Editing an antibody Fv against Entamoeba ubiquitin-related modifier 1 homolog

Our target is ubiquitin-related modifier 1 homolog, from Entamoeba: MVVKIELSGGLEYDAKTTHFEIEIGNIKTMRDVIHKIKEIQTGLAPIFTEESVIPGIIVLINDADWELVGMLDSEVHDGDVISLISSIHGG

We start from this antibody Fv, numbered sequentially along each chain: VH: QVQLLQGGAGLLKPSETLSLTCAVYGGSVIHNTLSWIRQPPGKGLEWIGEILSSGAINYNPSLESRISISVDTSKNQVFLRVRFVTAADTAVYFCSGIFFSKGPDPPVYIWGQGTMVTVSS VL: DIVMTQSPLSLPVTPGEPASISCRSSQSHLDSDGEKFLVWYLQKPGQAPHLLIYLVSKRASGVPGRFSGSGSGTDFTLKISRVEVEDVGVYYCMQMAPGTDTFGQGTKLEIK

Predicted complex (target, then binder):
Amino acid sequence: MVVKIELSGGLEYDAKTTHFEIEIGNIKTMRDVIHKIKEIQTGLAPIFTEESVIPGIIVLINDADWELVGMLDSEVHDGDVISLISSIHGG
Amino acid sequence: QVQLLQGGAGLLKPSETLSLTCAVYGGSVIHNTLSWIRQPPGKGLEWIGEILSSGAINYNPSLESRISISVDTSKNQVFLRVRFVTAADTAVYFCSGIFFSKGPDPPVYIWGQGTMVTVSS
Amino acid sequence: DIVMTQSPLSLPVTPGEPASISCRSSQSHLDSDGEKFLVWYLQKPGQAPHLLIYLVSKRASGVPGRFSGSGSGTDFTLKISRVEVEDVGVYYCMQMAPGTDTFGQGTKLEIK
């Protein structure tokens, strides 16, 4: 079971890639996804707080803001696309 | 226009701690990437470490036990410390940065002027 | 871990002729689908390095069109279509990878 992570707004420079995949055998929720991201992408770890993300970070699950589907408790499924977007620099 | 201006000690004895500063003008030390790189006389560039726009810090594994990188946001400066220096640490030390701006603009890569550090006995 | 190998290490060129510099990574840190974070710098005599190419092939602002970058996987190339005297210096590739950045050894371009 695989989830795709896509990065933009400068986060791709923190991760040194524009996207990556994570294997999520027992993954059930976005909380589990974030735990895995912090393990394999230490450059992204500081953007995640205990309950959410730091100000200026947008989290999309299949193009929907994660606030609409339960944030950390959102279910994730095989083939889901998670977008992490920094809007700190604006535009 | 972003500028990086370097300061710090230039002549050290073995076992001392190297302390260097890099002051940022026209940009910010937070939310951008700042790096330290060194170049021994007549040799190539060696990456020392970085502080990422997220705030995460990475170090060259061969130096990790002896180095630290930190920032002072009130002074808009980034710092490098190298403990227990030896003659092998003699080099020009550069700070470098990648500065992000609004949406479609590409990030700007800037280097400081370099600081020559000599370790003698 | 990662070793970046440049070839050649010394490159004497007659002005007006093309030049090509190779950079090979000992391994790829990115999935095959990810963008490569590979950079080319020029260090002119007595100066700090400055950016020529980022993201494998994108020219930095103010860099002449005679410079171009290409490559994929582990093999990358910087080309100068017509070398000018002002192009002398040492060229470095650098791969940005998770947790570490790695420079090549440098290629010294000289006018012969």
């Amino acid at each position: 079971m695989v989830v795709k992570i896509e990065l933009s707004g400068g986060l791709e420079y923190d991760a040194k890639t524009t996207h990556f995949e994570i294997e999520i055998g027992n993954i059930k929720t976005m909380r589990d996804v974030i735990h895995k991201i912090k393990e394999i992408q230490t450059g992204l770890a500081p953007i995640f707080t205990e309950e959410s993300v730091i100000p200026g970070i947008i989290v999309l699950i299949n193009d929907a803001d994660w606030e609409l589907v339960g944030m950390l408790d959102s279910e994730v499924h095989d083939g889901d696309v998670i977008s992490l977007i920094s809007s700190i620099h604006g535009g | 226009q972003v500028q990086l201006l370097q300061g710090g000690a230039g002549l050290l004895k073995p076992s001392e701690t190297l302390s260097l500063t890099c002051a940022v003008y026209g940009g910010s030390v937070i939310h951008n990437t700042l790096s330290w790189i060194r170049q021994p006389p007549g040799k190539g560039l060696e990456w020392i470490g970085e502080i990422l726009s997220s705030g995460a810090i990475n170090y060259n594994p061969s130096l990790e036990s002896r180095i630290s990188i930190s920032v002072d946001t009130s002074k808009n400066q980034v710092f490098l410390r190298v403990r227990f220096v030896t003659a092998a640490d003699t080099a020009v030390y550069f700070c470098s940065g990648i500065f992000f701006s609004k949406g479609p603009d590409p990030p700007v890569y800037i280097w400081g002027q370099g600081t020559m550090v000599t370790v003698s006995s | 871990d990662i070793v970046m190998t440049q070839s050649p290490l010394s490159l004497p060129v007659t002005p007006g002729e093309p030049a090509s510099i190779s950079c090979r990574s000992s391994q790829s840190h990115l999935d095959s689908d990810g963008e490569k974070f590979l950079v080319w710098y020029l260090q002119k005599p007595g100066q700090a390095p400055h950016l020529l190419i980022y993201l494998v092939s994108k020219r930095a602002s103010g860099v002449p069109g005679r410079f171009s970058g290409s490559g994929s996987g582990t093999d990358f190339t910087l080309k100068i279509s017509r070398v000018e005297v002002e192009d002398v210096g040492v060229y470095y590739c650098m791969q940005m990878a998770p947790g570490t950045d790695t420079f090549g050894q440098g290629t010294k371009l000289e006018i012969k």

Every structure and every shift in binding here is a computational prediction, and none has been checked by experiment.

We begin with heavy-chain A56Y, in CDR-H2, where the alanine rests against target Gly43 and Pro46. Computed binding goes up. The tyrosine keeps those contacts and also reaches target Thr42, so its ring probably covers surface that a methyl group leaves bare. Elsewhere, heavy-chain Tyr109 gains a hydrogen bond to target Tyr13. This variant becomes the reference, the best design so far, on which new variants are built and judged.

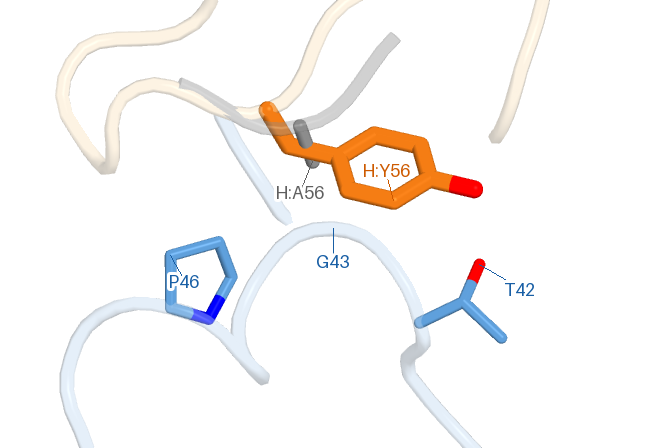
Heavy-chain A56Y beside target Thr42, Gly43 and Pro46, with the old side chain gray, the new one orange and target residues blue. Each close-up shows one of several predicted models, with close polar atoms joined by dashes; the discussion ignores those that don't recur across predictions.

Next comes heavy-chain K102R, in CDR-H3, where the lysine lies against target His89. Predicted affinity is about the same. Arginine meets the same histidine, so one long, positive side chain seems to stand in for another. We keep the lysine.

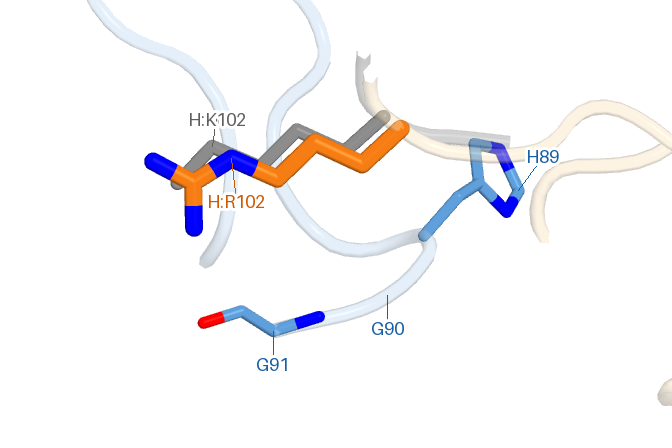
Heavy-chain K102R with target His89, Gly90 and Gly91.

Light-chain A97S changes a CDR-L3 alanine that only grazes target Lys16. Computed binding holds steady. Serine makes equally faint contact, apparently finding no use for its hydroxyl, and the alanine stays.

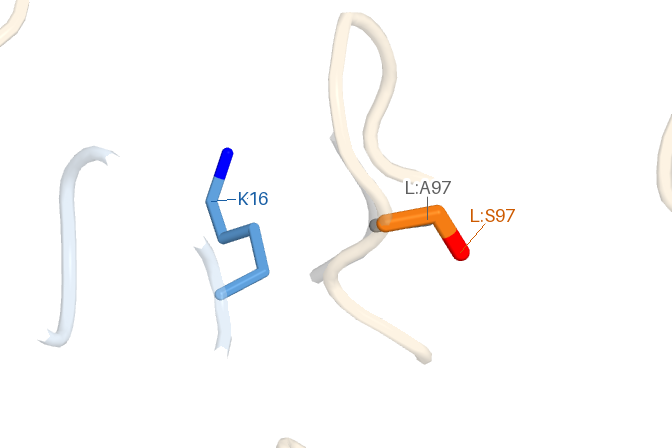
Light-chain A97S beside target Lys16.

In CDR-L1, light-chain S32T replaces a serine that brushes target Thr17 and His19. The edit is expected neither to help nor to hurt. Threonine has no lasting contact with the target, which suggests that the serine contributes little. The reference stands.

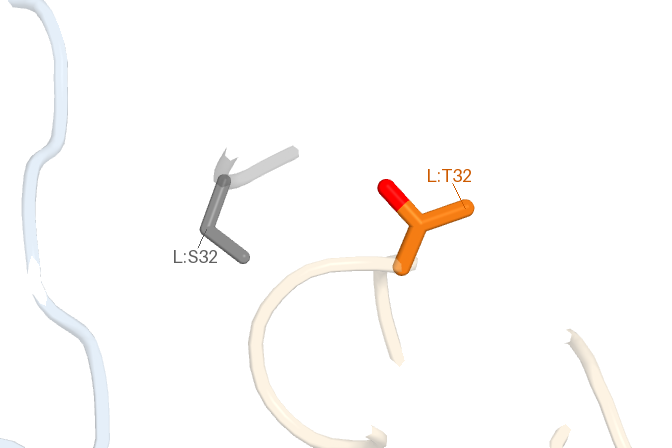
Light-chain S32T, with the old binder laid onto the new pose and no target residue near enough to draw.

Heavy-chain S101D puts a negative charge in CDR-H3, where the serine skims target His89 and Gly90. Predicted affinity hardly moves. The aspartate finds no steady partner, while light-chain Asp33 gains contact with target Thr18 and a hydrogen bond to its backbone. Those additions bring no evident benefit, and we leave the edit behind.

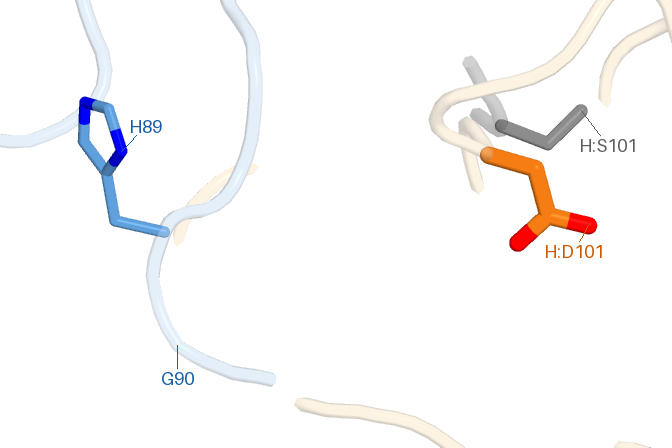
Heavy-chain S101D near target His89 and Gly90.

Now consider heavy-chain Y56S and Y109F together. Tyr56 covers target Thr42, Gly43 and Pro46, and Tyr109, in CDR-H3, hydrogen-bonds to target Tyr13. Computed binding goes down. Ser56 touches target Gly43 and bonds to its backbone but gives up Thr42 and Pro46. Phe109, lacking the hydroxyl, only grazes target Tyr13. A new contact between light-chain Phe37 and target Thr18 does not compensate. Losing the ring at position 56 is a plausible cause, though we cannot separate the edits. Both tyrosines stay.

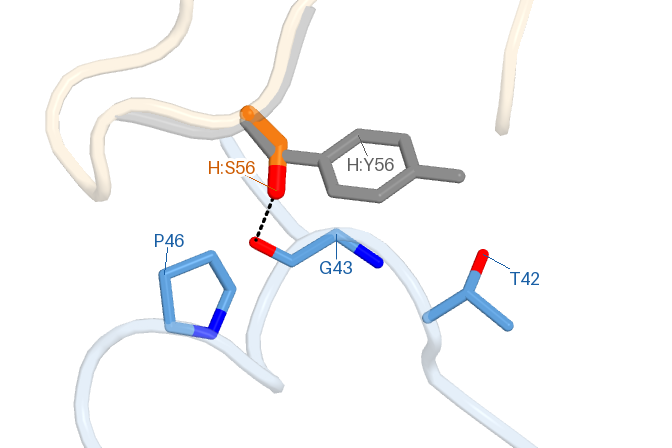
Heavy-chain Y56S with target Thr42, Gly43 and Pro46.

Another variant pairs heavy-chain K102E with light-chain M96E. The lysine leans on target His89, and the methionine, in CDR-L3, on target Tyr13 and Lys16. Predicted affinity is essentially unchanged. Glu102 hydrogen-bonds to target Ser87 and His89, and Glu96 forms a salt bridge with target Lys16. But heavy-chain Glu50 loses its own bridge to that lysine, and heavy-chain Ser54 and Ile98 lose their packing with target Pro46 and Tyr13, respectively. Gains and losses may simply cancel. Neither edit is kept.

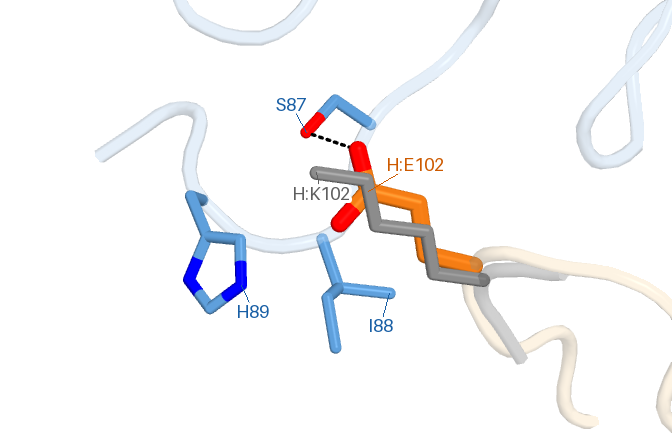
Heavy-chain K102E beside target Ser87, Ile88 and His89.

We turn to heavy-chain S54T with light-chain H29R. Ser54, in CDR-H2, hydrogen-bonds through its backbone to target Asp14, bonds to the backbone of target Gly43 and touches Pro46. His29, in CDR-L1, has no consistent target contact. Predicted affinity increases, and both edits enter the reference.

Thr54 keeps the bond to target Gly43, loses the one to Asp14, and nestles against Asp14, Pro46 and Ile47. Arg29 reaches the backbone of target Lys16 with a hydrogen bond. Light-chain Asp33 and Phe37 also gain contacts with target Thr18, while heavy-chain Tyr109 loses its bond to target Tyr13, so that bond seems dispensable. The added methyl, the longer reach of arginine, or both could explain the gain.

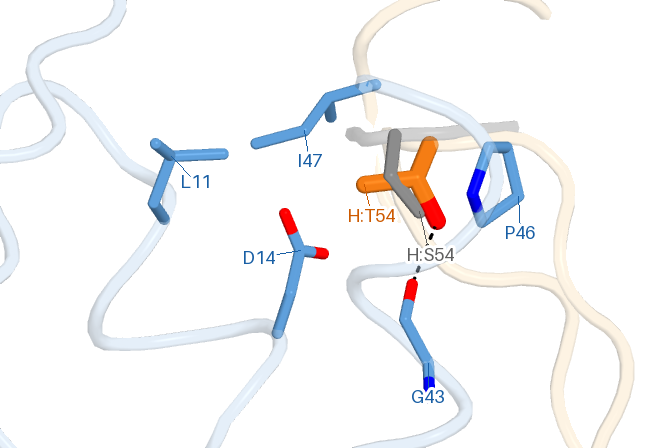
Heavy-chain S54T among target Leu11, Asp14, Gly43, Pro46 and Ile47.

Heavy-chain L52D replaces a CDR-H2 leucine that sits against target Asp14 and Gly43. Computed binding goes down sharply. The aspartate still touches target Asp14, bringing negative charges close together, and the Gly43 contact is gone. Repulsion and the loss of nonpolar packing probably both contribute. We keep the leucine.

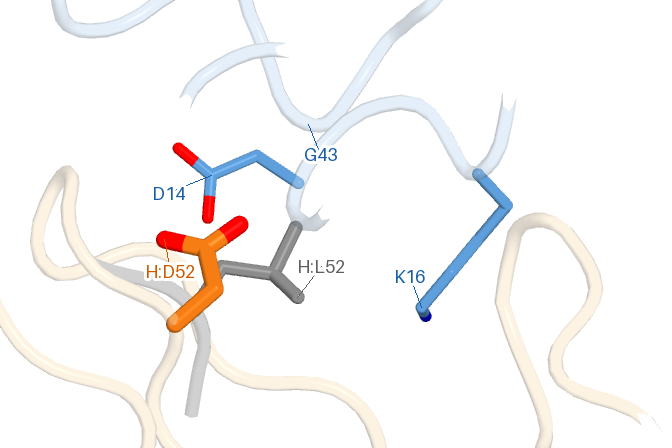
Heavy-chain L52D with target Asp14, Lys16 and Gly43.

Light-chain A97S returns on the current reference, where the alanine's backbone hydrogen-bonds to target Lys16. Predicted affinity stays level. Serine makes the same bond, as we might expect of a backbone interaction, and heavy-chain Lys102 picks up contact with target Gly90. The edit is not carried forward.

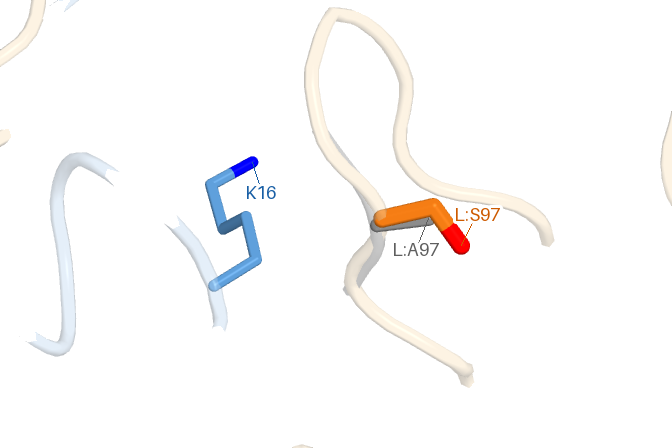
Light-chain A97S next to target Lys16.

With heavy-chain Y56Q, we exchange the tyrosine lying over target Thr42, Gly43 and Pro46 for glutamine. Predicted affinity is lower. Glutamine touches the same residues, so the contacts alone do not explain this. A broad, rigid ring may fit this patch better than a flexible amide, which would agree with the alanine and serine results. Tyrosine stays.

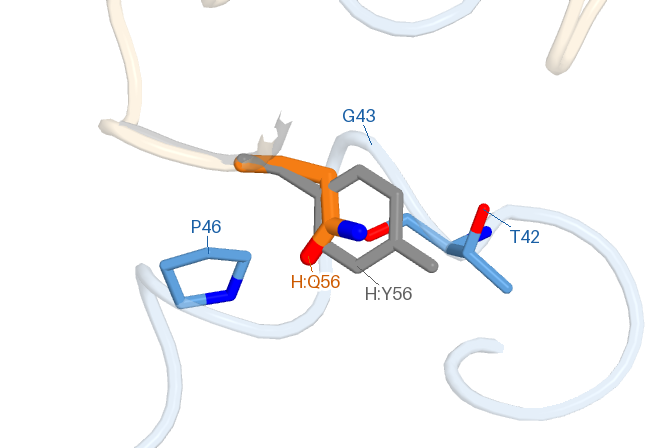
Heavy-chain Y56Q beside target Thr42, Gly43 and Pro46.

Heavy-chain S101E alters the serine that now just brushes target His89. There is no appreciable change in computed binding. Glutamate also makes only glancing contact, suggesting that this position lies too near the edge of the interface for either acid to matter. The reference is unchanged.

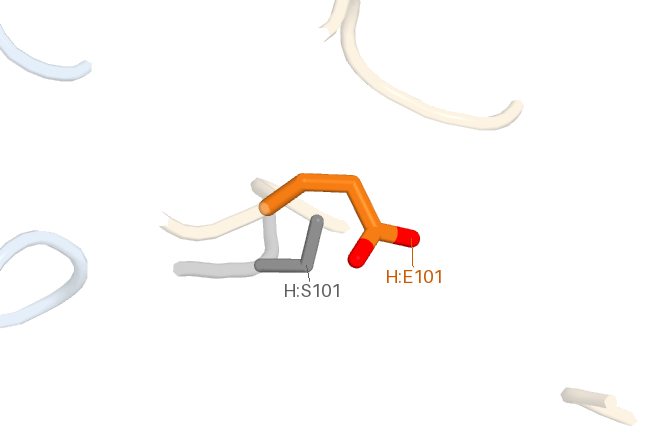
Heavy-chain S101E, with no target residue close enough to draw.

What about heavy-chain S101E and light-chain A97S together? The serine grazes target His89, and the alanine bonds through its backbone to target Lys16. The pair is expected to make little difference. Both interactions persist, so the edits seem as neutral together as apart. We adopt neither.

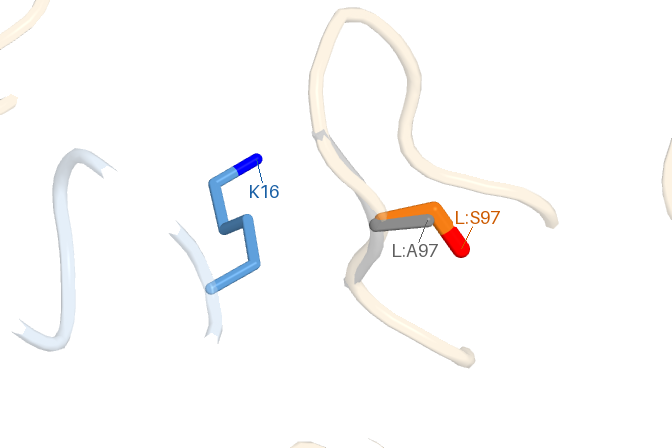
Light-chain A97S in the paired variant, with target Lys16.

Heavy-chain S53A removes a hydroxyl from CDR-H2, where the serine hydrogen-bonds to target Asp14 through both its side chain and its backbone. Computed binding goes up, and this variant becomes the reference. Alanine keeps the backbone bond and settles against target His89. In CDR-H1, heavy-chain His31 gains a backbone-to-backbone hydrogen bond with target Gly90 and contact with Gly91, while heavy-chain Asn32 meets target Gly90. A hydroxyl must shed water to bond across an interface, so its net contribution can be small. Here, better seating of the target's C-terminal tail probably outweighs it.

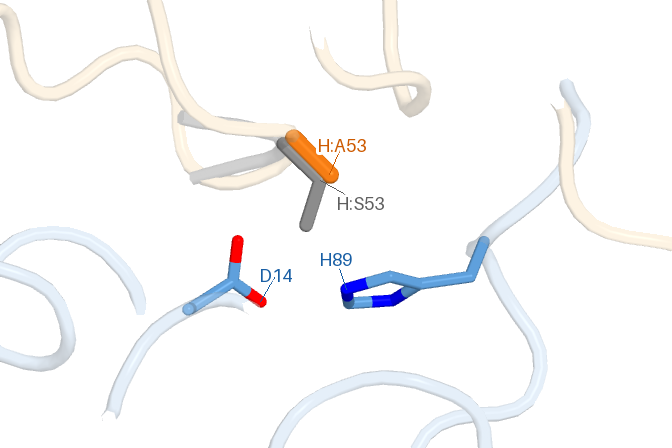
Heavy-chain S53A with target Asp14 and His89.

Heavy-chain T54E replaces the threonine that touches target Asp14, Pro46 and Ile47 and bonds to the backbone of Gly43. Predicted affinity decreases greatly. The variant cannot be placed reliably on the target, so its contacts are unknown. Judging from the reference, a longer, negative side chain would likely crowd this spot and repel target Asp14. We keep the threonine.

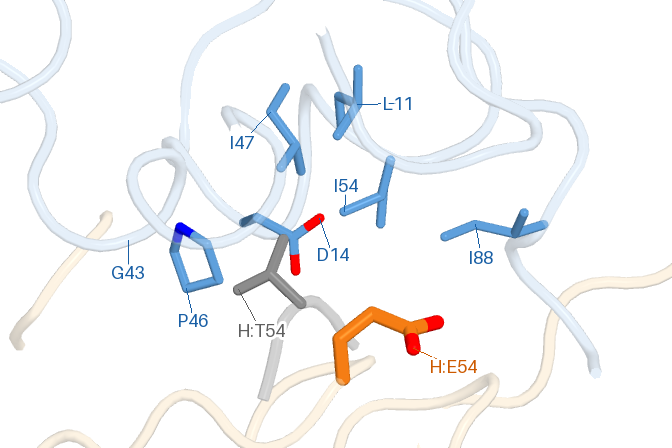
Heavy-chain T54E laid onto the earlier design's pose, with target Leu11, Asp14, Gly43, Pro46, Ile47, Ile54 and Ile88.

Light-chain Y54F changes a framework tyrosine in marginal contact with target Tyr13. Computed binding is much as before. Phenylalanine makes the same slight contact, so the hydroxyl appears unimportant here. The reference stands.

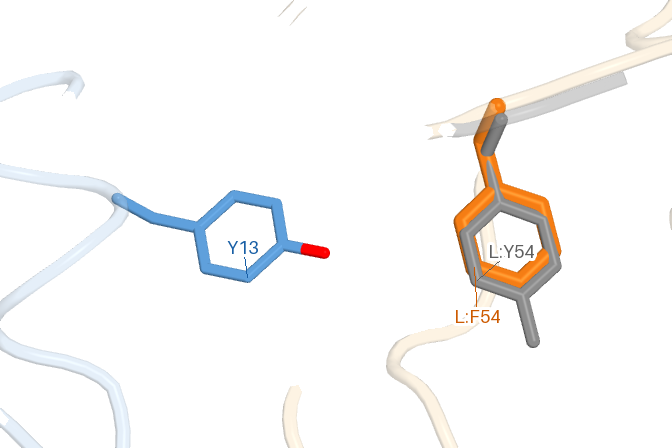
Light-chain Y54F near target Tyr13.

Heavy-chain T54S restores the original residue where threonine meets target Asp14, Pro46 and Ile47 and bonds to Gly43. Predicted affinity is about equal, and threonine stays. Serine loses target Ile47 but keeps the other contacts and regains its backbone bond to Asp14, while heavy-chain Ile98 gains contact with target Tyr13. The methyl therefore seems optional. That points toward light-chain H29R as the source of the earlier paired gain, although H29R is never tested alone and neighboring heavy-chain position 53 has since changed.

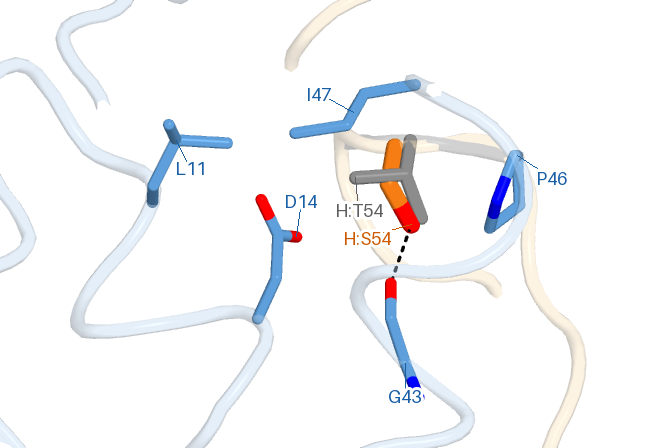
Heavy-chain T54S among target Leu11, Asp14, Gly43, Pro46 and Ile47.

The best design overall carries heavy-chain S53A, S54T and A56Y with light-chain H29R. Its predicted affinity is far higher than that of the starting design, and its interface is modelled with confidence.

Here is its sequence: VH: QVQLLQGGAGLLKPSETLSLTCAVYGGSVIHNTLSWIRQPPGKGLEWIGEILATGYINYNPSLESRISISVDTSKNQVFLRVRFVTAADTAVYFCSGIFFSKGPDPPVYIWGQGTMVTVSS VL: DIVMTQSPLSLPVTPGEPASISCRSSQSRLDSDGEKFLVWYLQKPGQAPHLLIYLVSKRASGVPGRFSGSGSGTDFTLKISRVEVEDVGVYYCMQMAPGTDTFGQGTKLEIK

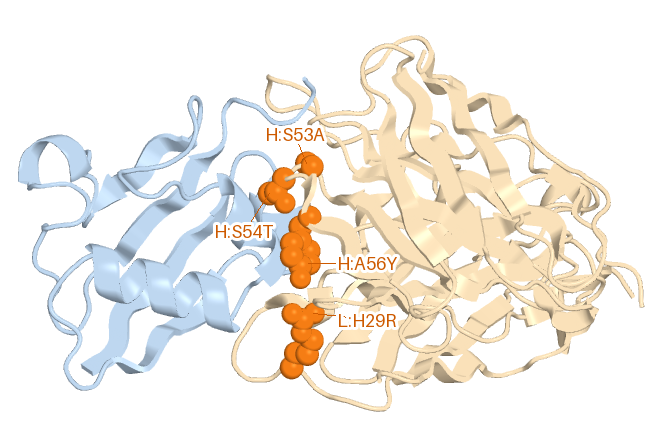
The whole final complex, with the target pale blue, the binder pale orange and side chains that differ from the start as orange spheres.

So what does this target want from a binder? The predictions are most sensitive to heavy-chain CDR-H2. They favor nonpolar leucine at 52, against target Asp14 and Gly43, and alanine over serine at 53, beside target His89. At heavy-chain 54 they favor a small hydroxyl residue, serine or threonine, bonding to the backbone of target Gly43, and at 56 a tyrosine ring across target Thr42, Gly43 and Pro46. Arginine at light-chain 29, reaching the backbone of target Lys16, is probably favored too.

The rest of the modelled interface includes residues never edited, so their importance is inferred from contacts alone. Heavy-chain Glu50 and light-chain Asp101 form salt bridges with target Lys16, heavy-chain Phe100 and light-chain Phe37 lay aromatic rings against target Tyr13 and its neighbors, and heavy-chain His31 and Asn32 meet the target's tail.

The substitutions tried at heavy-chain 101 and 102 and light-chain 32, 54, 96 and 97 offer no predicted gain. Above all, the predictions favor keeping the ring at heavy-chain 56 and avoiding acidic side chains at heavy-chain 52 and 54, next to target Asp14.